# Mutating a nanobody against a winged helix-turn-helix regulator

The target was a winged helix-turn-helix transcriptional regulator from a Xanthomonadales bacterium.

Target sequence: MYRIFIYRISTKNEFILNMVMSKAKDKRAARYFKALGHPVRIQIVRQLNDYGACFGGDISSQLPVAPSTTSQHLKILKDAGVITGTIDGPRRCYCIRKEALLDLKDWLKTL

Starting nanobody, numbered sequentially: EVQLVESGGGLVQAGGSLRLSCVASGIKVSDNSLAWYRQPPGNERDWVATIDKDITIYADSVKGRFTVSRDNAKNTLYLQMNSLEPEDTATYYCWDYEWGIWGQGTLVTVSS

Structure prediction before any mutation:
């Protein structure tokens, strides 16, 4: 079902705005799915979700990969906006970005 | 890492003009679909304008008075507001469709 949240807009602009919004939501979902499309990154997301807060340690000790590989996976998740915070150095504090998971849930409902 | 920071709000008399700025980081304003929204005191956010590539569209209430533009070198989106009315009083927000993020907003007060 198609839903229009257009206030005080002509029918032509309504069509254009809905096309822009739909395309942008698909690009956003594709970015998140690409970032989550790896078993290690799924494990990272599950562990961060189970922790329930911003994590201040080195998550690589809980993963079946080397620390350098863990850092690459964290960067992919952060660059996509799935996680937020500081992922390197002595002041690590990173967590799931809840808005990203909500966006994915909402996008899936449109299928 | 992606941020939008609005500025340029202030107090202006009816009939006046202001230009708002939205400085982006972590994205390129040339690549993304962006919008201006506004929230009048005590009300919900209302759509003002959208820019997507070469297309700009406006809410009927601001058409002909407001113009969206961008400066790709400064990675900045602008909202030029002319012929301001007291009903334009609101906090103005920049929005990125592809990241689903807002700026912090900038307050515009139009006095009669």
């Amino acid at each position: 079902m198609y839903r229009i949240f257009i206030y005080r807009i002509s029918t032509k602009n309504e069509f254009i705005l809905n096309m822009v919004m739909s395309k942008a939501k698909d690009k956003r979902a594709a970015r998140y799915f690409k970032a989550l499309g790896h078993p290690v990154r799924i494990q990272i997301v599950r562990q961060l979700n189970d922790y329930g807060a911003c994590f201040g340690g080195d998550i690589s000790s809980q993963l079946p990969v080397a620390p350098s590989t863990t850092s690459q996976h964290l960067k992919i998740l952060k660059d996509a906006g799935v996680i937020t915070g500081t992922i390197d150095g002595p002041r690590r504090c990173y967590c799931i970005r809840k808005e990203a998971l909500l966006d994915l849930k909402d996008w899936l409902k449109t299928l | 890492e992606v941020q939008l920071v609005e500025s340029g709000g202030g107090l202006v008399q009816a009939g006046g003009s202001l230009r708002l700025s939205c400085v982006a980081s972590g994205i390129k304003v040339s690549d993304n679909s962006l919008a201006w929204y506004r929230q009048p005191p005590g009300n919900e956010r209302d759509w003002v304008a959208t820019i997507d590539k070469d297309i700009t569209i406006y809410a009927d209430s601001v058409k002909g008075r407001f113009t969206v533009s961008r400066d790709n070198a400064k990675n900045t989106l602008y909202l030029q507001m002319n012929s301001l009315e007291p009903e334009d009083t609101a906090t103005y927000y920049c929005w990125d469709y592809e990241w689903g993020i807002w700026g912090q907003g900038t307050l515009v007060t139009v006095s009669s």

All structures and binding effects described here were computed, not measured.

## Variant 1: D52Y

Binder Asp52, in CDR2, lay against target Val20 and formed a salt bridge with target Lys23. The binder bearing D52Y was predicted to stick about as well as the starting nanobody, which remained the working design.

Tyrosine touched target Met19 and Val20 but gave up the bridge, and binder Glu98 lost target Ala24 and Lys27. Added nonpolar contact may have offset these losses.

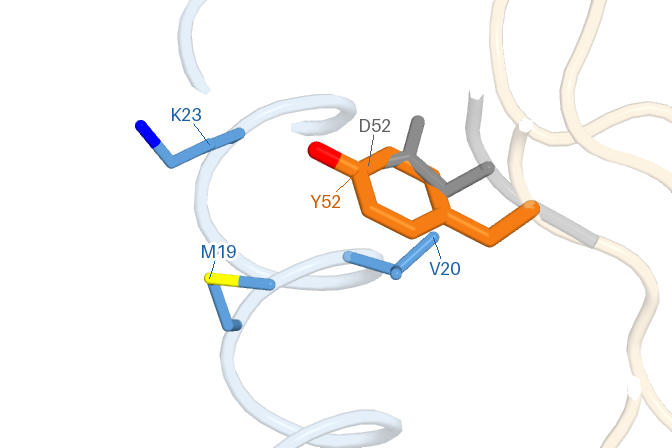
D52Y, with the old side chain gray, the new one orange, and target Met19, Val20 and Lys23 blue. Throughout, dashed lines are the polar contacts of just the one model drawn; the text goes by what most predictions agree on, which may be fewer bonds.

## Variant 2: T50I

Binder Thr50 rested on target Leu17. The CDR2 mutation T50I weakened predicted binding and was dropped.

Isoleucine still met Leu17, but binder Trp47 lost target Ile9. The bulkier side chain may have disturbed neighboring packing.

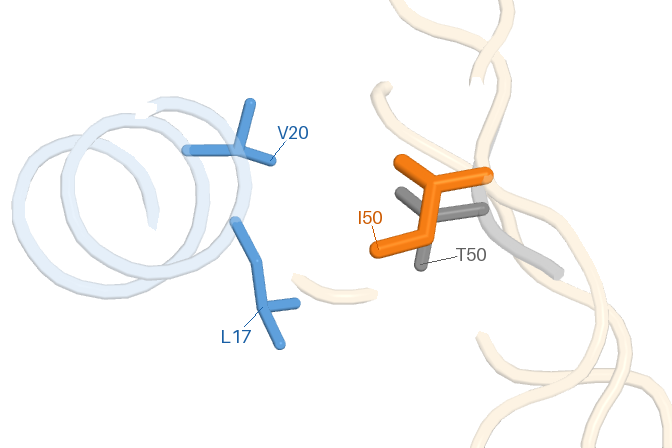
T50I beside target Leu17 and Val20.

## Variant 3: I57T

Binder Ile57, in CDR2, covered Asn13, Ile16 and Leu17 on a target helix. Were I57T adopted, the target was expected to be held more weakly, so isoleucine stayed.

The variant could not be placed reliably on the target. Smaller, polar threonine probably suited this largely hydrophobic patch less well.

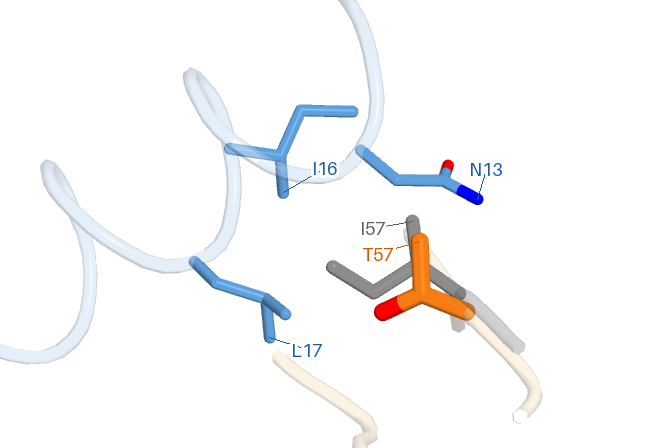
I57T with target Asn13, Ile16 and Leu17.

## Variant 4: D96E

Binder Asp96, in CDR3, had no consistent contact with the target. The D96E complex was predicted to be tighter, and this variant became the working design.

Glu96 made no lasting contact either. Elsewhere, binder Asp31 and Asn32 gained hydrogen bonds to target Lys27, and binder Trp47 reached target Asn13, while binder Glu98 lost its contact with target Ala24 and a backbone hydrogen bond to target Arg31. The longer side chain may have acted indirectly by repositioning the loops.

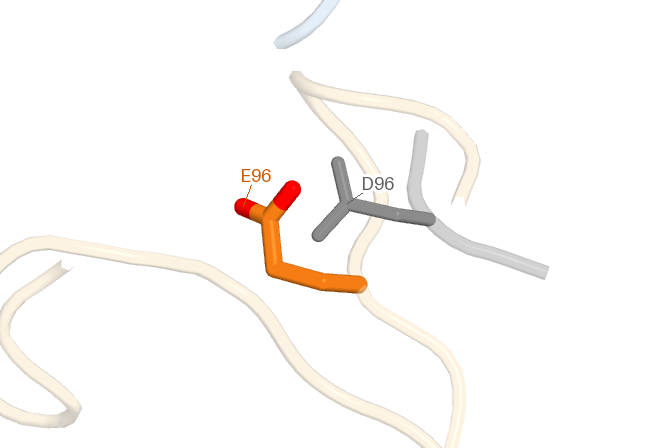
D96E, with no target residue near enough to draw.

## Variant 5: G100R

Binder Gly100, in CDR3, only grazed target Arg28. The binder bearing G100R was predicted to stick far worse than the working design and was set aside.

Arginine formed a salt bridge with target Glu14, and the nanobody sat differently on the target, presumably in a poorer overall fit.

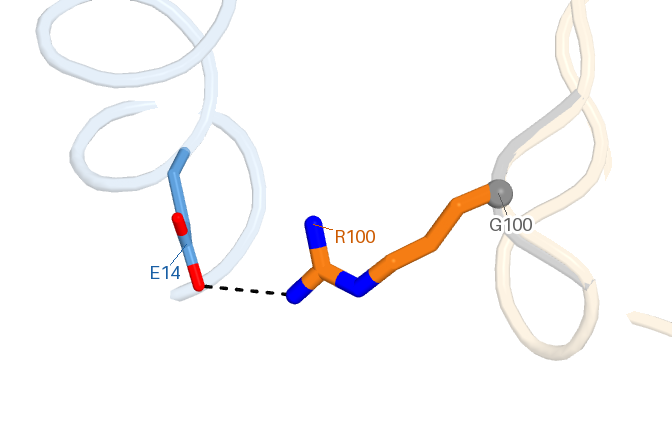
G100R with target Glu14, the old binder overlaid on the new pose.

## Variant 6: Y97W

Binder Tyr97 lay on target Val20 and Met21 and made a backbone hydrogen bond to target Arg28. The CDR3 mutation Y97W greatly weakened predicted binding and was discarded.

No dependable arrangement of the complex emerged, so contacts could not explain the loss. The larger indole ring may have been too bulky for this site.

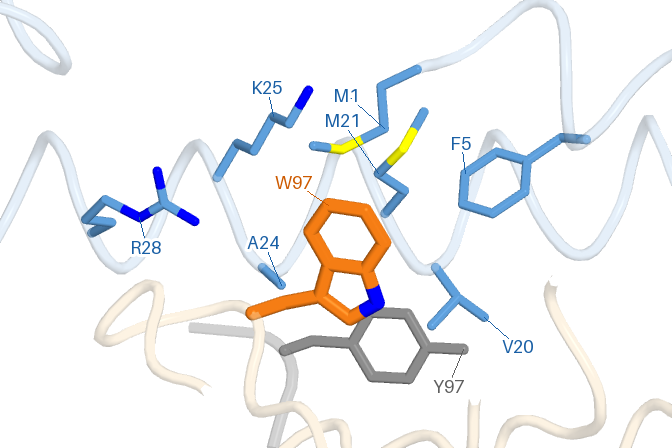
Y97W among target Met1, Phe5, Val20, Met21, Ala24, Lys25 and Arg28.

## Variant 7: G100A

G100A added a methyl group to binder Gly100, which lightly touched target Arg28. With this mutation, the target was expected to be held about equally tightly, and the working design kept glycine.

Alanine likewise just brushed Arg28, and binder Asn32 lost its hydrogen bond to target Lys27. The methyl apparently fitted but offered little.

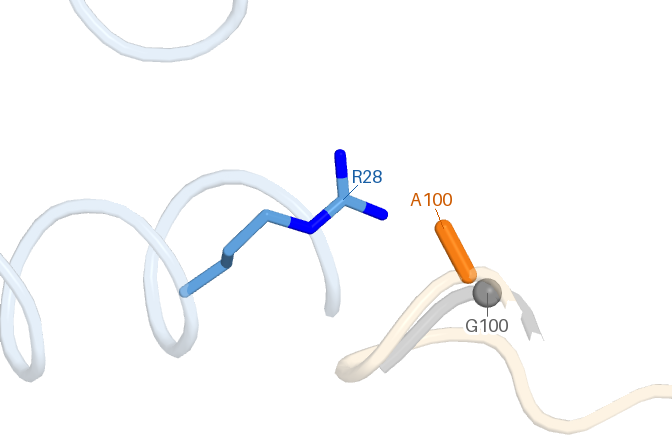
G100A beside target Arg28.

## Variant 8: D52L

D52L replaced the binder aspartate that touched target Val20 and paired with target Lys23. The complex was predicted to be far less tight than that of the working design, so aspartate stayed.

Leucine kept Val20 but lost the salt bridge, and binder Asp31, Asn32 and Glu98 all lost polar bonds to target Lys27. New hydrogen bonds to target Arg31, Thr84 and Arg97 apparently did not compensate. Since tyrosine had given up the same bridge harmlessly in the starting nanobody, the wider disruption around Lys27 may have mattered more.

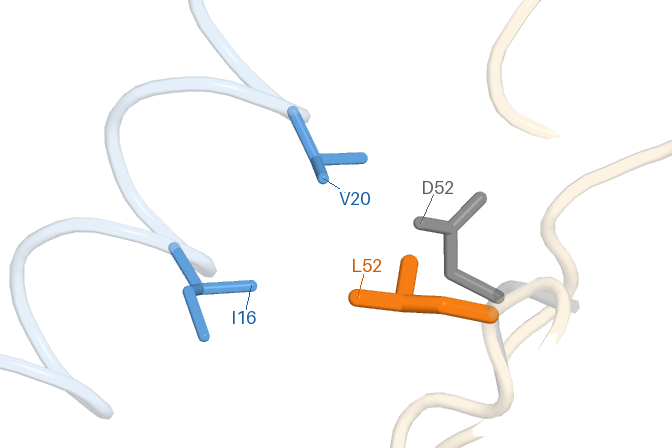
D52L with target Ile16 and Val20, the old binder overlaid on the new pose.

## Variant 9: S33R

Binder Ser33, in CDR1, made only glancing contact with target Val20. The binder bearing S33R was predicted to stick far worse and was not kept.

Its position on the target was uncertain. A long, charged side chain plausibly found little room against the nonpolar face of the helix.

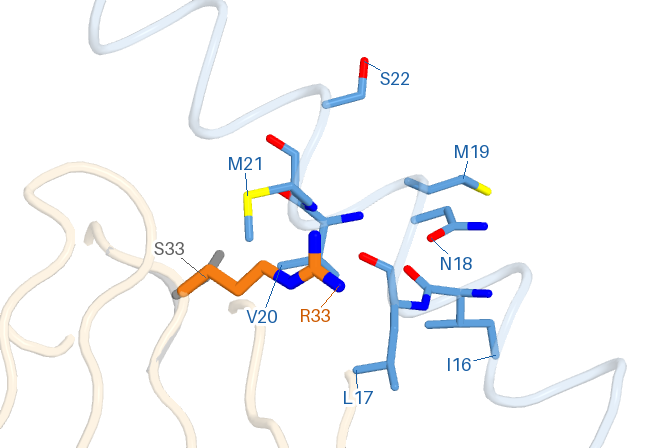
S33R overlaid on the earlier pose, with target residues Ile16 through Ser22.

## Variant 10: K53D

Binder Lys53 had no persistent target contact in the working design, although it had lain near target Lys23 in the starting complex. The CDR2 charge reversal K53D strengthened predicted binding, and the working design became K53D+D96E.

Asp53 formed a salt bridge with target Lys23, joining binder Asp52. The mutation probably turned a possible repulsion into an attraction.

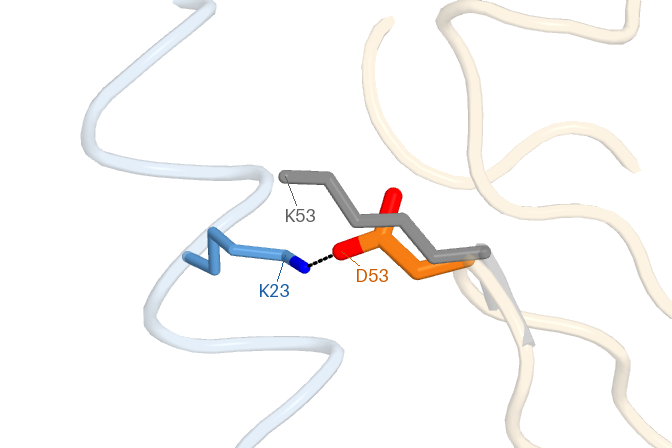
K53D beside target Lys23.

## Variant 11: Y97I

Y97I removed the ring of binder Tyr97, which covered target Val20 and Met21. Were it adopted, the target was expected to be held far more weakly, so tyrosine stayed.

Isoleucine touched target Met21 and Ala24 but not Val20, and binder Trp95 reached Met21. Binder positions 97 and 98 both lost their backbone hydrogen bonds to target Arg28. A shorter, branched side chain seemed unable to seat the loop as the flat ring had.

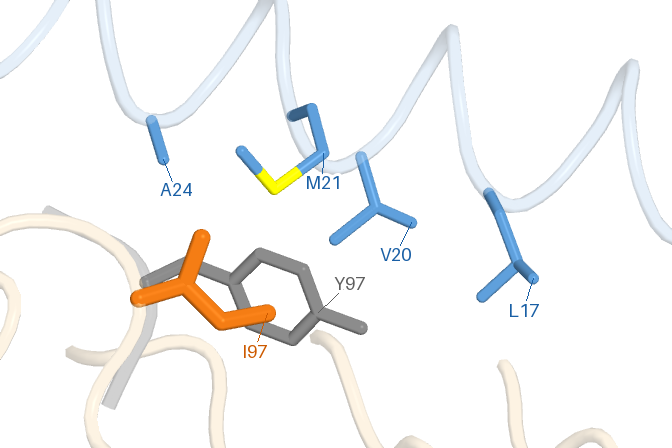
Y97I with target Leu17, Val20, Met21 and Ala24.

## Variant 12: I57Y

In the working design, binder Ile57 rested on target Ile16 and Leu17. The I57Y complex was computed to be less tight, and the mutation was dropped.

Tyrosine kept only Ile16, and neighboring binder Tyr58 lost a backbone hydrogen bond to target Asn13. Taken with I57T, this suggested that the patch preferred a medium-sized aliphatic side chain.

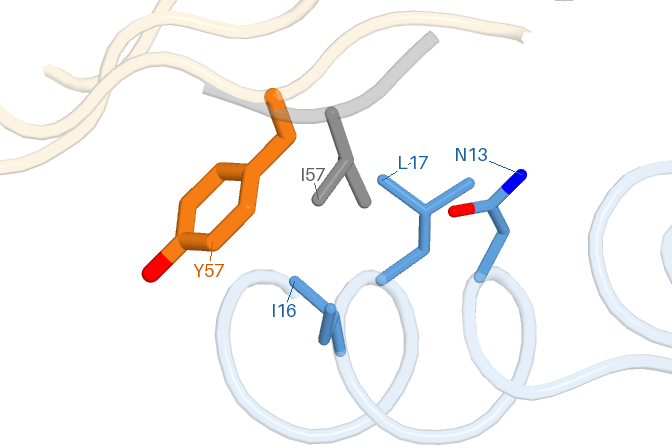
I57Y with target Asn13, Ile16 and Leu17.

## Variant 13: N32R

Binder Asn32, in CDR1, made a hydrogen bond to target Lys27. The binder bearing N32R was predicted to stick worse than the working design, which kept asparagine.

Arginine lay against the likewise positive target Arg31. Binder Asp31 gained a salt bridge to that residue and binder Glu98 gained some packing, but Glu98 lost its bridge to Lys27. Binder Ile57 also lost target Leu17, and binder Tyr97 its hydrogen bond to target Arg28. Repulsion and these losses probably outweighed the gains.

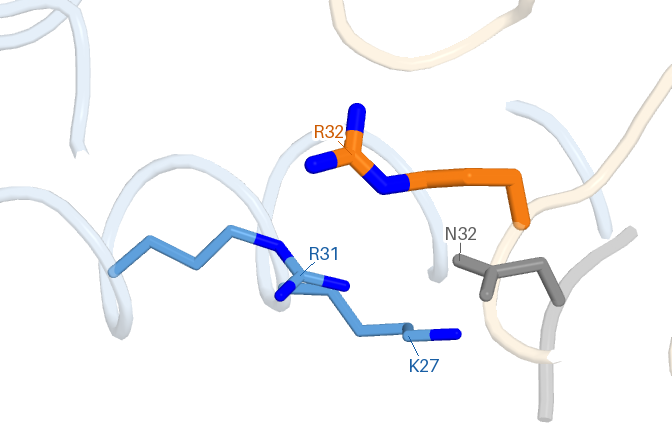
N32R with target Lys27 and Arg31.

## Variant 14: G100R

G100R was now made in the K53D+D96E design, where binder Gly100 had no regular target contact. This CDR3 mutation strengthened predicted binding and joined the working design.

Arg100 formed a salt bridge with target Asp103 and lay against target Arg28 despite their like charges. Binder Thr50 gained target Val20, and binder Ile57 regained target Asn13. The bridge and added packing probably outweighed the repulsion. Only K53D distinguished this variant from variant 5, so the extra anchor at target Lys23 may have held the nanobody in an orientation where arginine could help.

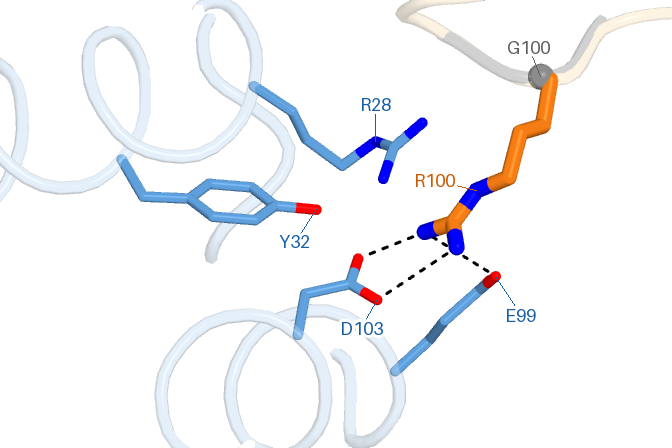
G100R with target Arg28, Tyr32, Glu99 and Asp103.

## Variant 15: E98I

Binder Glu98, in CDR3, lay against target Lys27 and Arg28, formed salt bridges with target Lys27 and Arg31, and made a backbone hydrogen bond to Arg28. With E98I, the target was expected to be held far more weakly, so glutamate stayed.

Isoleucine retained only the packing against Arg28. Binder Asp31 and Asn32 lost their bonds to Lys27 and binder Thr50 lost target Val20, although binder Asp52 picked up Lys27 and binder Trp99 reached target Gly81. Removing the acid from this basic patch was the likely cause.

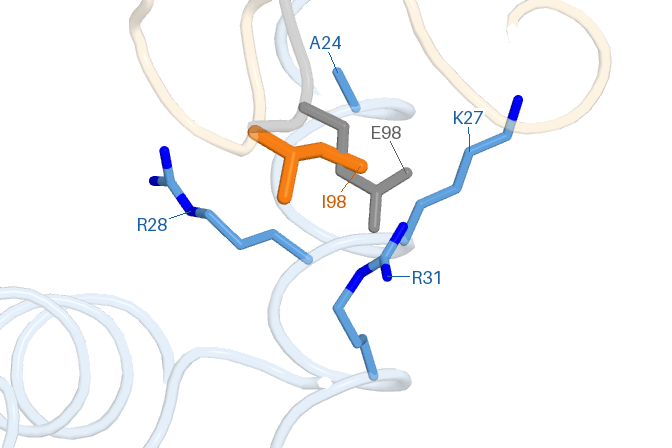
E98I with target Ala24, Lys27, Arg28 and Arg31.

## Variant 16: Y97F

Y97F removed just the hydroxyl from binder Tyr97, which sat on target Val20 and Met21. The complex was predicted to be about as tight as that of the working design, which kept tyrosine.

Phenylalanine preserved both contacts and the backbone hydrogen bond to target Arg28. Alongside Y97W and Y97I, this suggested that the six-membered ring mattered and the hydroxyl added little.

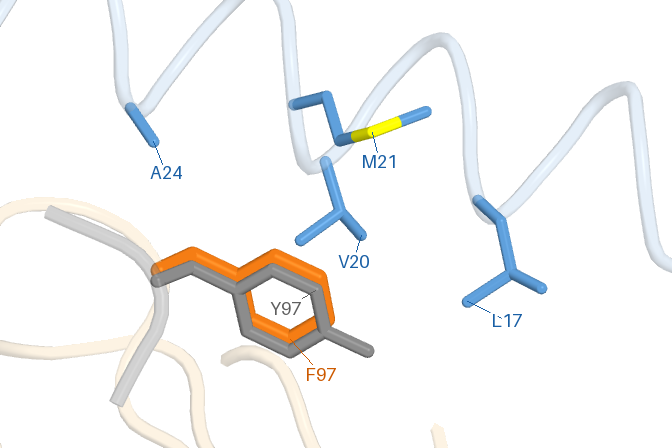
Y97F with target Leu17, Val20, Met21 and Ala24.

## The final design: K53D+D96E+G100R

The best design carried K53D+D96E+G100R. It was predicted to bind far better than the starting nanobody, and its interface was modelled with confidence.

Final sequence: EVQLVESGGGLVQAGGSLRLSCVASGIKVSDNSLAWYRQPPGNERDWVATIDDDITIYADSVKGRFTVSRDNAKNTLYLQMNSLEPEDTATYYCWEYEWRIWGQGTLVTVSS

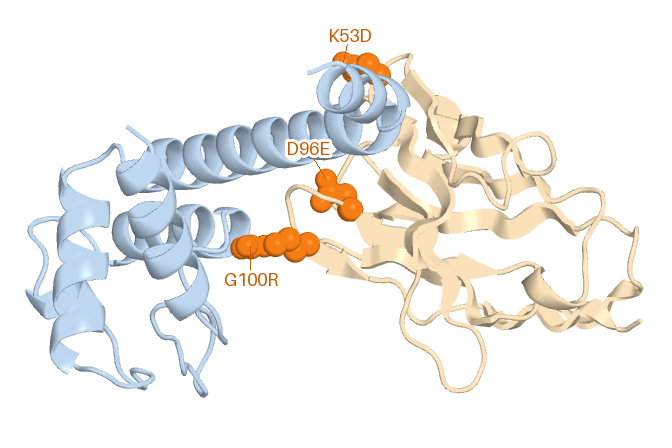
The final complex, with the target pale blue, the binder pale orange, and the side chains of K53D+D96E+G100R as orange spheres.

## What this target wanted from a binder

The predictions favored closely fitted side chains on the hydrophobic strip of target Ile16, Leu17, Val20 and Met21. Binder Trp47, Thr50, Ile57 and Tyr97 covered it. Position 50 preferred threonine to isoleucine, position 57 did best with isoleucine, and position 97 accepted tyrosine or phenylalanine.

They also favored acidic and polar partners for the target's basic residues: binder Asp52 and Asp53 at target Lys23, binder Glu98 at target Lys27 and Arg31, and hydrogen bonds from binder Asp31 and Asn32 to Lys27. Binder Glu96 seemed to help indirectly. Binder Arg100 reached target Asp103, but helped only once K53D was present.

The changes to avoid, by these predictions, were arginine at binder position 32 or 33, an aliphatic replacement for the acid at 52 or 98, threonine or tyrosine at 57, and enlarging or removing the ring at 97.